# Fitting a helical minibinder to a DUF7448 domain

The site on this target, a DUF7448 domain-containing protein, poses a problem of mixed chemistry. Acidic side chains lie among tyrosines, a histidine, a few basic groups and glycine-containing loops. A binder has to cover the rings while finding partners for the polar groups that it takes out of water.

Target sequence: MKVVEIFKGKVDYCLRFEDGSVLFSNHDRECCEHHWLDFSGLTLEDFEGLNFNLESDNFFERIQGYGIALLPTNGHPVRVPGYGGNNGYYSDQLDLILERPGMETKIYDITECQEIND

Starting binder, 93 residues: GQKKLLKKIKKLIKKIKKELKKYPDSEILRKIRANAEELKFVVKNVGDQYYQYDLKAIKRRLRAVEKENPSPEAEKLIKETLELVEEAKKLPQ

The two are predicted to dock like this:
Amino acid sequence: MKVVEIFKGKVDYCLRFEDGSVLFSNHDRECCEHHWLDFSGLTLEDFEGLNFNLESDNFFERIQGYGIALLPTNGHPVRVPGYGGNNGYYSDQLDLILERPGMETKIYDITECQEIND
Amino acid sequence: GQKKLLKKIKKLIKKIKKELKKYPDSEILRKIRANAEELKFVVKNVGDQYYQYDLKAIKRRLRAVEKENPSPEAEKLIKETLELVEEAKKLPQ
Repeated sequence: MKVVEIFKGKVDYCLRFEDGSVLFSNHDRECCEHHWLDFSGLTLEDFEGLNFNLESDNFFERIQGYGIALLPTNGHPVRVPGYGGNNGYYSDQLDLILERPGMETKIYDITECQEIND
Repeated sequence: GQKKLLKKIKKLIKKIKKELKKYPDSEILRKIRANAEELKFVVKNVGDQYYQYDLKAIKRRLRAVEKENPSPEAEKLIKETLELVEEAKKLPQ
């Protein structure tokens, strides 16, 4: 399954795959904190020729303190940094969300996959 | 070497973050930051099989950001990042 678009969704940037699947991060905000994966630094050329198996949970790996690596079946990883800004009073929970057409939404805990700045 | 370059990249990231505080909604500055953070990660892993490929990808992305009409300060930060990419290409693997 190939990436066909990097677009700004409701909150921040998302990846769209050719089958209509969408990948993005989510943090349920309590106040003024911000936690996200930043897809905005990537371009479509970063995904040229890469295929992903979205049927498996192994399409990514966690990089503690940095972000995630998207793992294609046929090439190099594509890294996505994660960031957080929190004064210590609020949750730093960060989720990776995969929405596939006609399928149950998958949610992965990626809280460890961010650099938190005060 | 590697340690000296990492210090330069960390200083550059601090400059980018300072500029982001002035313009927190700047898409260009966010893209510069993402690539500078990636550069730091790549240089930490200089022995990786994708080292040179990753550096080429960072350079290509930053050249694309230059086409988005950055402010003079953002353009300066892009050029500084690109200089460090060239320095990183010279590290022995």

All structures here are predictions, and every effect on binding is judged from those models, not measured. Each candidate makes one substitution in the working design, the best binder so far, and is compared with it.

## The H76 loop and the E45/D46 patch

If Y50->W is applied to the binder, binding is predicted to go up. Position 50 lies in the loop before the binder's helix 3, where tyrosine rests against target H76 and P77. Tryptophan keeps those contacts and extends to target G75, although binder K31 loses touch with target G41. Glycine has no side chain to shield its backbone, so the broader ring plausibly gains by covering more of this loop. W50 enters the working design.

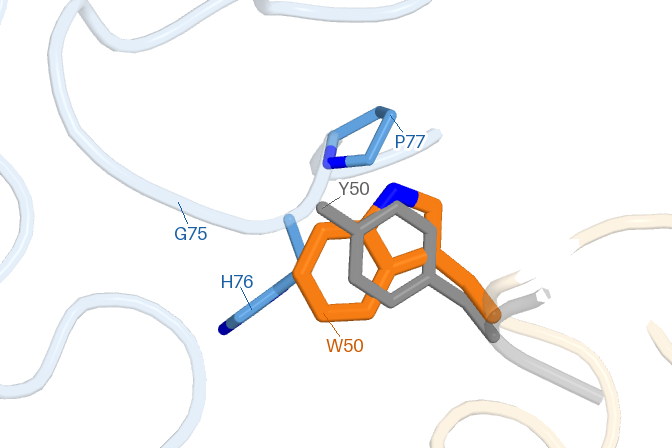
Y50->W beside target G75, H76 and P77, with the old side chain in gray, the new one in orange and target residues in blue. The close-ups each come from a single predicted structure, whose polar contacts are dashed; some don't hold up in repeat predictions, and the text doesn't count them.

The takeaway for R60->Y is that predicted binding deteriorates sharply. From helix 3 of the binder, R60 hydrogen-bonds to target T43, lies against E45 and forms salt bridges with E45 and D46. Tyrosine makes no lasting contact, and a new one between binder R61 and target L42 does not compensate. A neutral ring seems a poor match for neighboring carboxylates, and R60 stays.

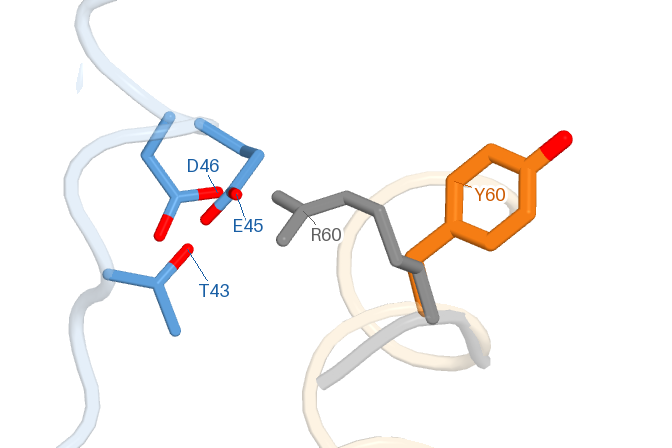
R60->Y with target T43, E45 and D46.

When Y53->F is applied, the modelled hold on the target persists essentially unchanged. Binder Y53, also in helix 3, both touches target H76 and hydrogen-bonds to it. Phenylalanine lacks the hydroxyl and keeps only the packing, while binder K17 loses its hydrogen bond to target N117. The hydroxyl appears to add little, perhaps because water serves the histidine about as well. The working design keeps Y53.

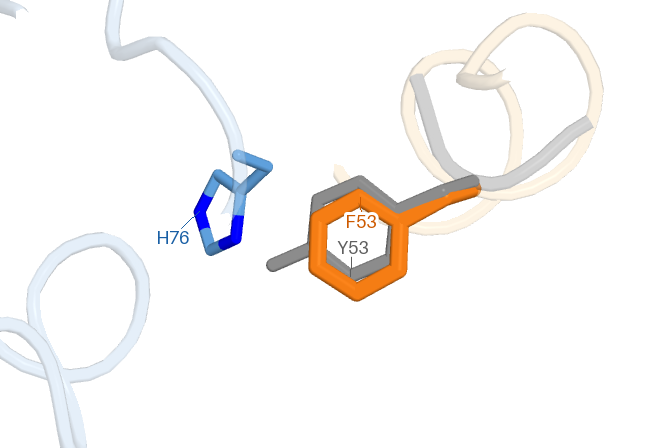
Y53->F with target H76.

## Y83 and the flanking acids

The candidate with R33->E has lower predicted affinity than the working design. Position 33, in the binder's helix 2, lies against target Y83 with either side chain, so the contacts alone do not explain the loss. Arginine may suit the spot because its long, positive side chain complements both a tyrosine ring and a generally acidic surface. R33 is retained.

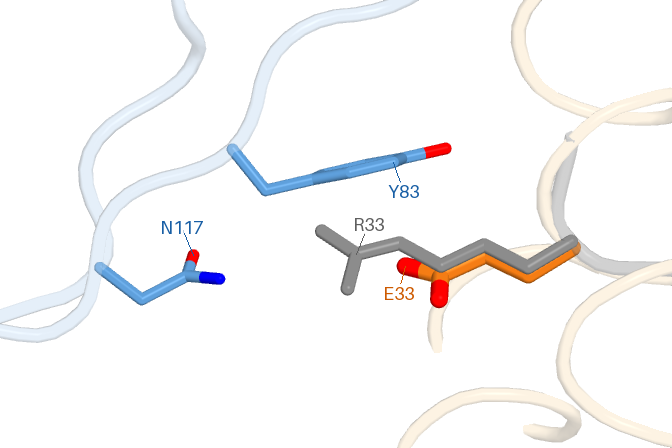
R33->E with target Y83 and N117.

If R61->V is introduced, binding is expected to fall steeply. Binder R61, in helix 3, presses against target D46 and forms a salt bridge with it. With valine, the model cannot place the binder reliably, so there are no new contacts to interpret. Valine has neither the charge nor the reach for that salt bridge, and its branching is less favorable in a helix. Either problem could contribute, and the substitution is dropped.

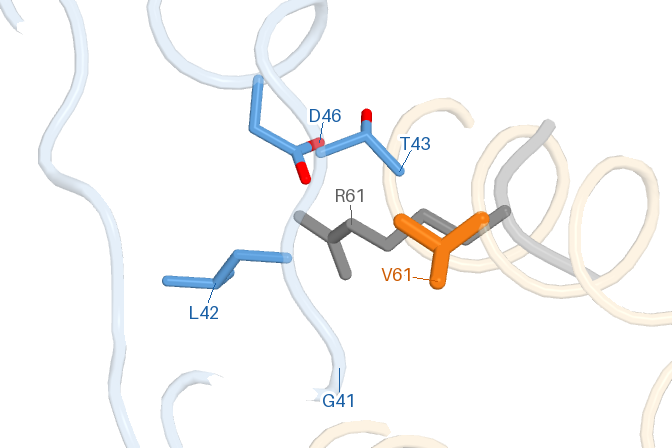
R61->V with target G41, L42, T43 and D46.

For K17->H, the upshot is that computed binding holds steady. From the binder's helix 1, lysine forms a salt bridge with target E115 and a hydrogen bond with N117. The shorter, mostly neutral histidine only grazes them, while binder R33 picks up a salt bridge with target D38. That gain may offset the loss, or the lysine's contacts near the end of the target chain may be worth little. K17 stays.

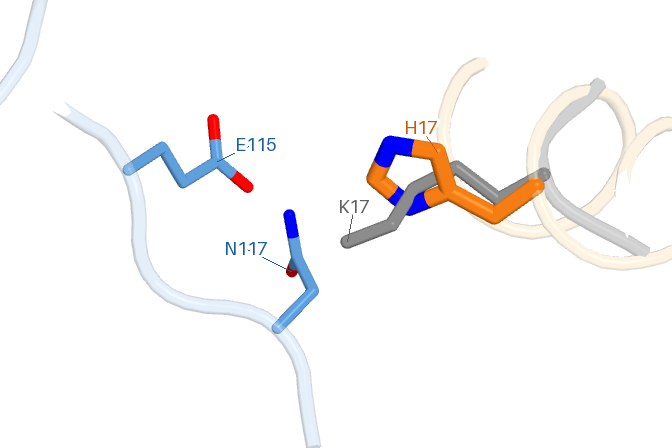
K17->H with target E115 and N117.

When R33->F is applied, the association is predicted to weaken. Phenylalanine still lies against target Y83, and binder E38 gains packing against target R79, so again no missing contact accounts for the result. An acid and a neutral ring both fall short at position 33, which suggests that simply touching Y83 is insufficient and that arginine's charge or reach matters. The working design keeps R33.

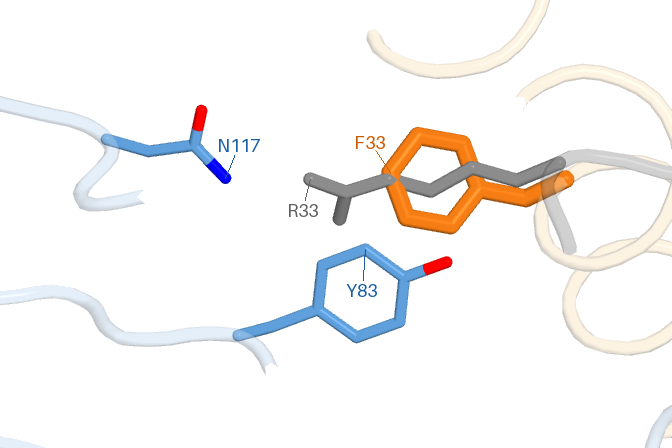
R33->F with target Y83 and N117.

With R60->K, modelled affinity is lower than that of the working design. Lysine preserves the packing and salt bridge with target E45 but gives up T43 and D46. Its compact ammonium group apparently cannot span the patch as arginine's broad guanidinium does. The loss is smaller than with tyrosine, consistent with charge supplying part of the benefit and shape the rest. R60 remains.

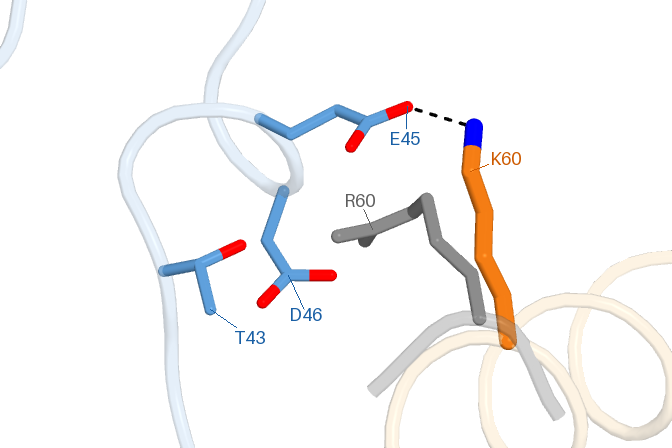
R60->K with target T43, E45 and D46.

## The tyrosine surface and the acidic patch

If E37->R is made, binding is predicted to rise. Binder E37, in helix 2, lies against target Y83 but holds its negative charge close to target E115. Arginine turns that likely repulsion into a salt bridge. It also keeps the Y83 contact, adds packing against target Y66, and hydrogen-bonds to the target backbone at G65, Y66 and G82. The charge reversal and the backbone bonds arrive together, so their shares of the gain cannot be separated. R37 joins W50 in the working design.

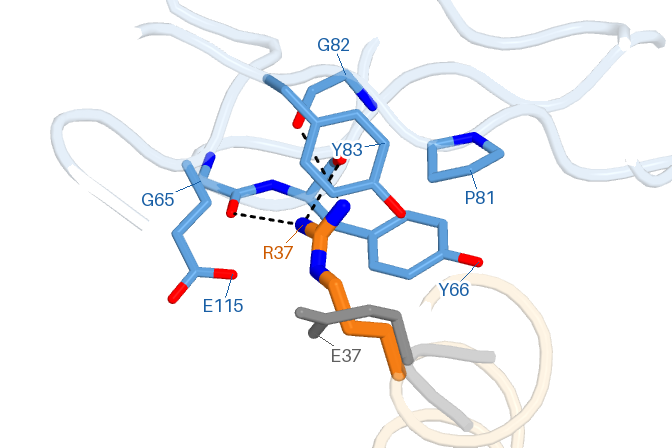
E37->R with target G65, Y66, P81, G82, Y83 and E115.

The result for R60->K, now alongside R37, is that predicted binding deteriorates again. As before, lysine holds target E45 and loses the hydrogen bond to T43 and the salt bridge to D46. A better fit along the binder's helix 2 does not seem to relax the requirement on helix 3, and R60 is kept.

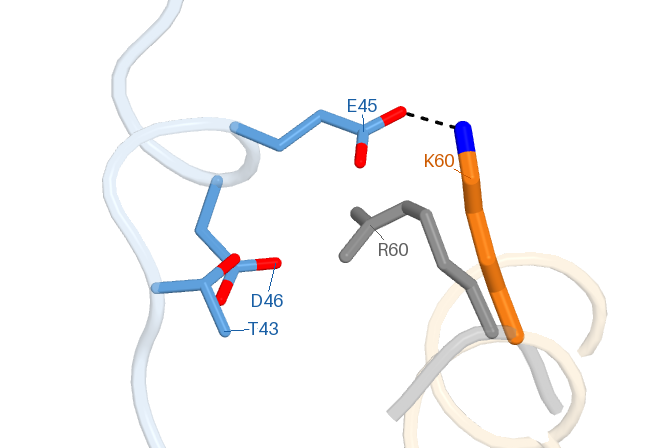
R60->K in the R37 background, with target T43, E45 and D46.

When E38->T is applied, the modelled interaction strengthens. Binder E38, in helix 2, forms a salt bridge with target R79. Threonine gives this up, instead packing against R79 and Y66 and hydrogen-bonding to Y66. Binder D54 also pairs with R79, so a small side chain that fits closely may be worth more here than another acid.

The surrounding contacts shift as well. Binder K31 regains target G41, binder N35 hydrogen-bonds to the G41 backbone, and binder K40 forms a salt bridge with target E115 as K17 loses its own. Binder R37 gives up its bond to the target G65 backbone and its packing against Y66. The gain may therefore reflect a wider resettling of the interface. T38 is carried forward with W50 and R37.

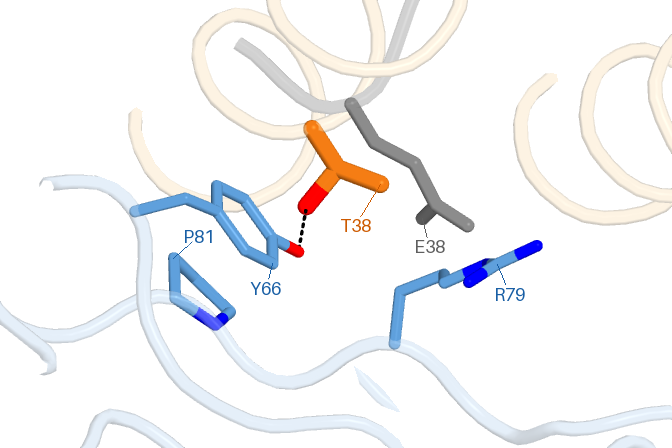
E38->T with target Y66, R79 and P81.

## Around the target's C-terminal tail

The candidate with K40->H is similar to the working design in predicted affinity. Histidine at this helix 2 position makes no sustained contact, so the lysine's salt bridge with target E115 disappears. Binder K10 pairs with E115 instead, and binder R60 picks up a hydrogen bond to target T43, a contact that comes and goes between models. E115 seems able to take its partner from several binder positions. K40 stays.

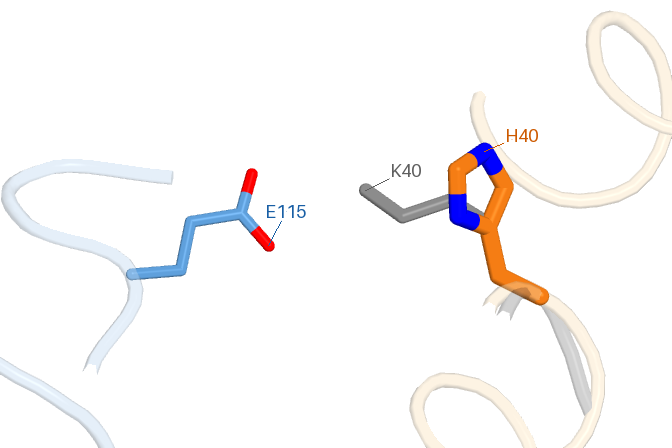
K40->H with target E115.

If K15->E is applied, binding is expected to stay flat. Neither lysine nor glutamate at this position in the binder's helix 1 keeps any contact with the target. Both suit a helix exposed to water, and reversing a charge away from the interface appears to matter little. The working design keeps K15.

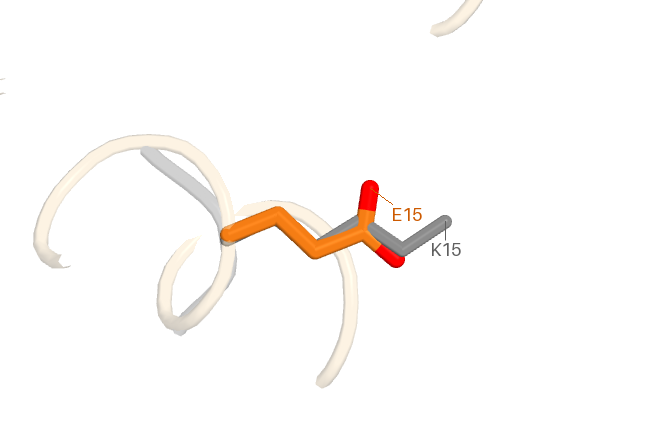
K15->E, with no target residue near enough to be drawn.

## The H76 loop and D118

The takeaway for Y53->V is that computed binding holds about level. Valine loses the hydrogen bond to target H76 but still packs against it. Taken with phenylalanine, this suggests that binder position 53 needs neither a hydroxyl nor a ring, and that modest nonpolar contact is enough. Y53 is retained.

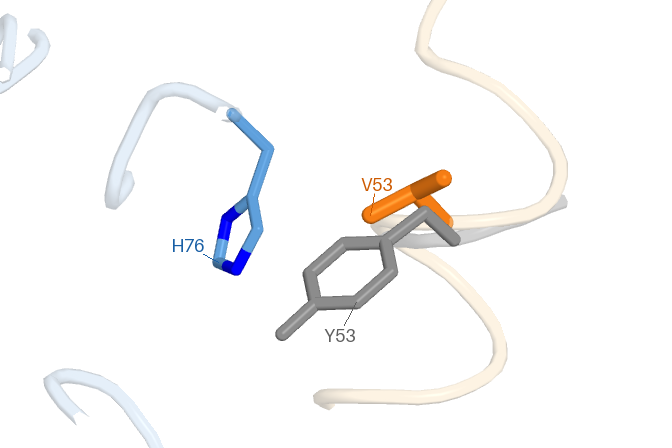
Y53->V with target H76.

When W50->H is applied, the predicted interaction remains much the same. Histidine no longer covers target G75, but it keeps the packing against H76 and P77 and hydrogen-bonds to H76, while binder Y53 loses its own bond to that residue. Size alone therefore cannot explain position 50. A smaller ring may make up for lost coverage with a well-placed polar contact. W50 stays in the working design.

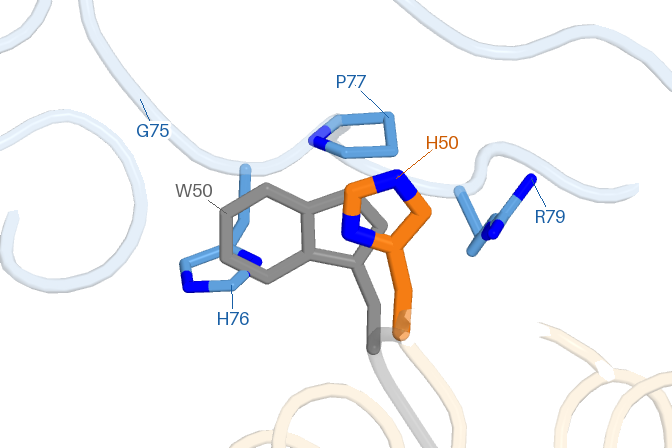
W50->H with target G75, H76, P77 and R79.

With K17->R, modelled affinity is comparable to that of the working design. By this stage binder K17 lies against target D118 and hydrogen-bonds to its backbone, and arginine does the same. The larger charged group finds no additional partner, which fits the tolerance seen with histidine. K17 is kept.

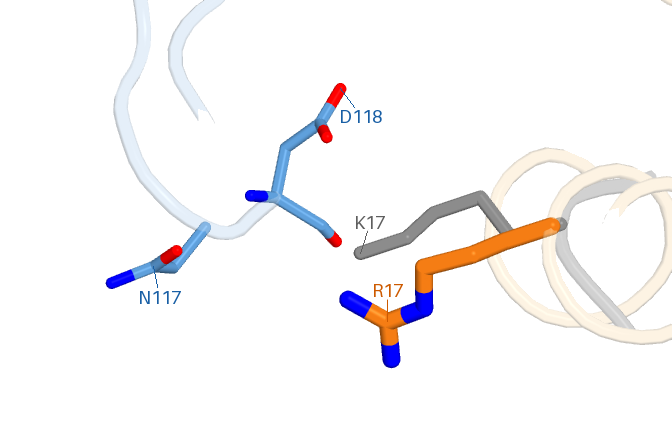
K17->R with target N117 and D118.

## What this target wants from a binder

The best design carries Y50->W, E37->R and E38->T. Its interface is modelled with confidence, and it is predicted to bind far better than the starting binder.

Final binder: GQKKLLKKIKKLIKKIKKELKKYPDSEILRKIRANARTLKFVVKNVGDQWYQYDLKAIKRRLRAVEKENPSPEAEKLIKETLELVEEAKKLPQ

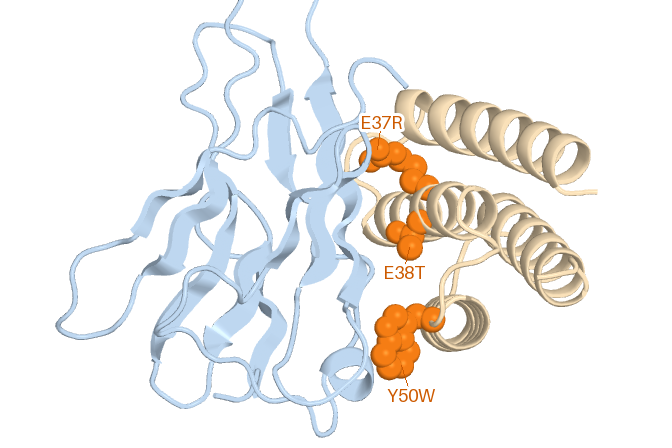
The whole final complex, with the target in pale blue, the binder in pale orange and the side chains that differ from the start as orange spheres.

The predictions favor arginine at binder positions 60 and 61, facing the target's E45/D46 patch. On helix 2 they favor arginine at 33, against target Y83, and at 37, where the final model shows it touching Y83, bonding to the G82 backbone and pairing with E115 and D118. Position 38 does better with a small, hydroxyl-bearing threonine against target Y66 and R79 than with glutamate. At position 50, tryptophan is preferred to tyrosine over the target's G75–P77 loop, and histidine does about as well as tryptophan.

Other contacts are present in the final model but untested by substitution. Binder E27 meets target K8 and Y13, binder R30 pairs with target D12 and D38, and binder F41 lies against target I63, Y66 and R79. Binder D48 and D54 supply the negative charge for target R79. Binder positions 15, 17, 40 and 53 tolerate the replacements tried.

The models argue against glutamate at binder positions 33 and 37, against phenylalanine at 33, and against even the conservative lysine at 60. The largest predicted losses come from replacing R60 or R61 with an uncharged side chain, so those arginines are the first residues to preserve.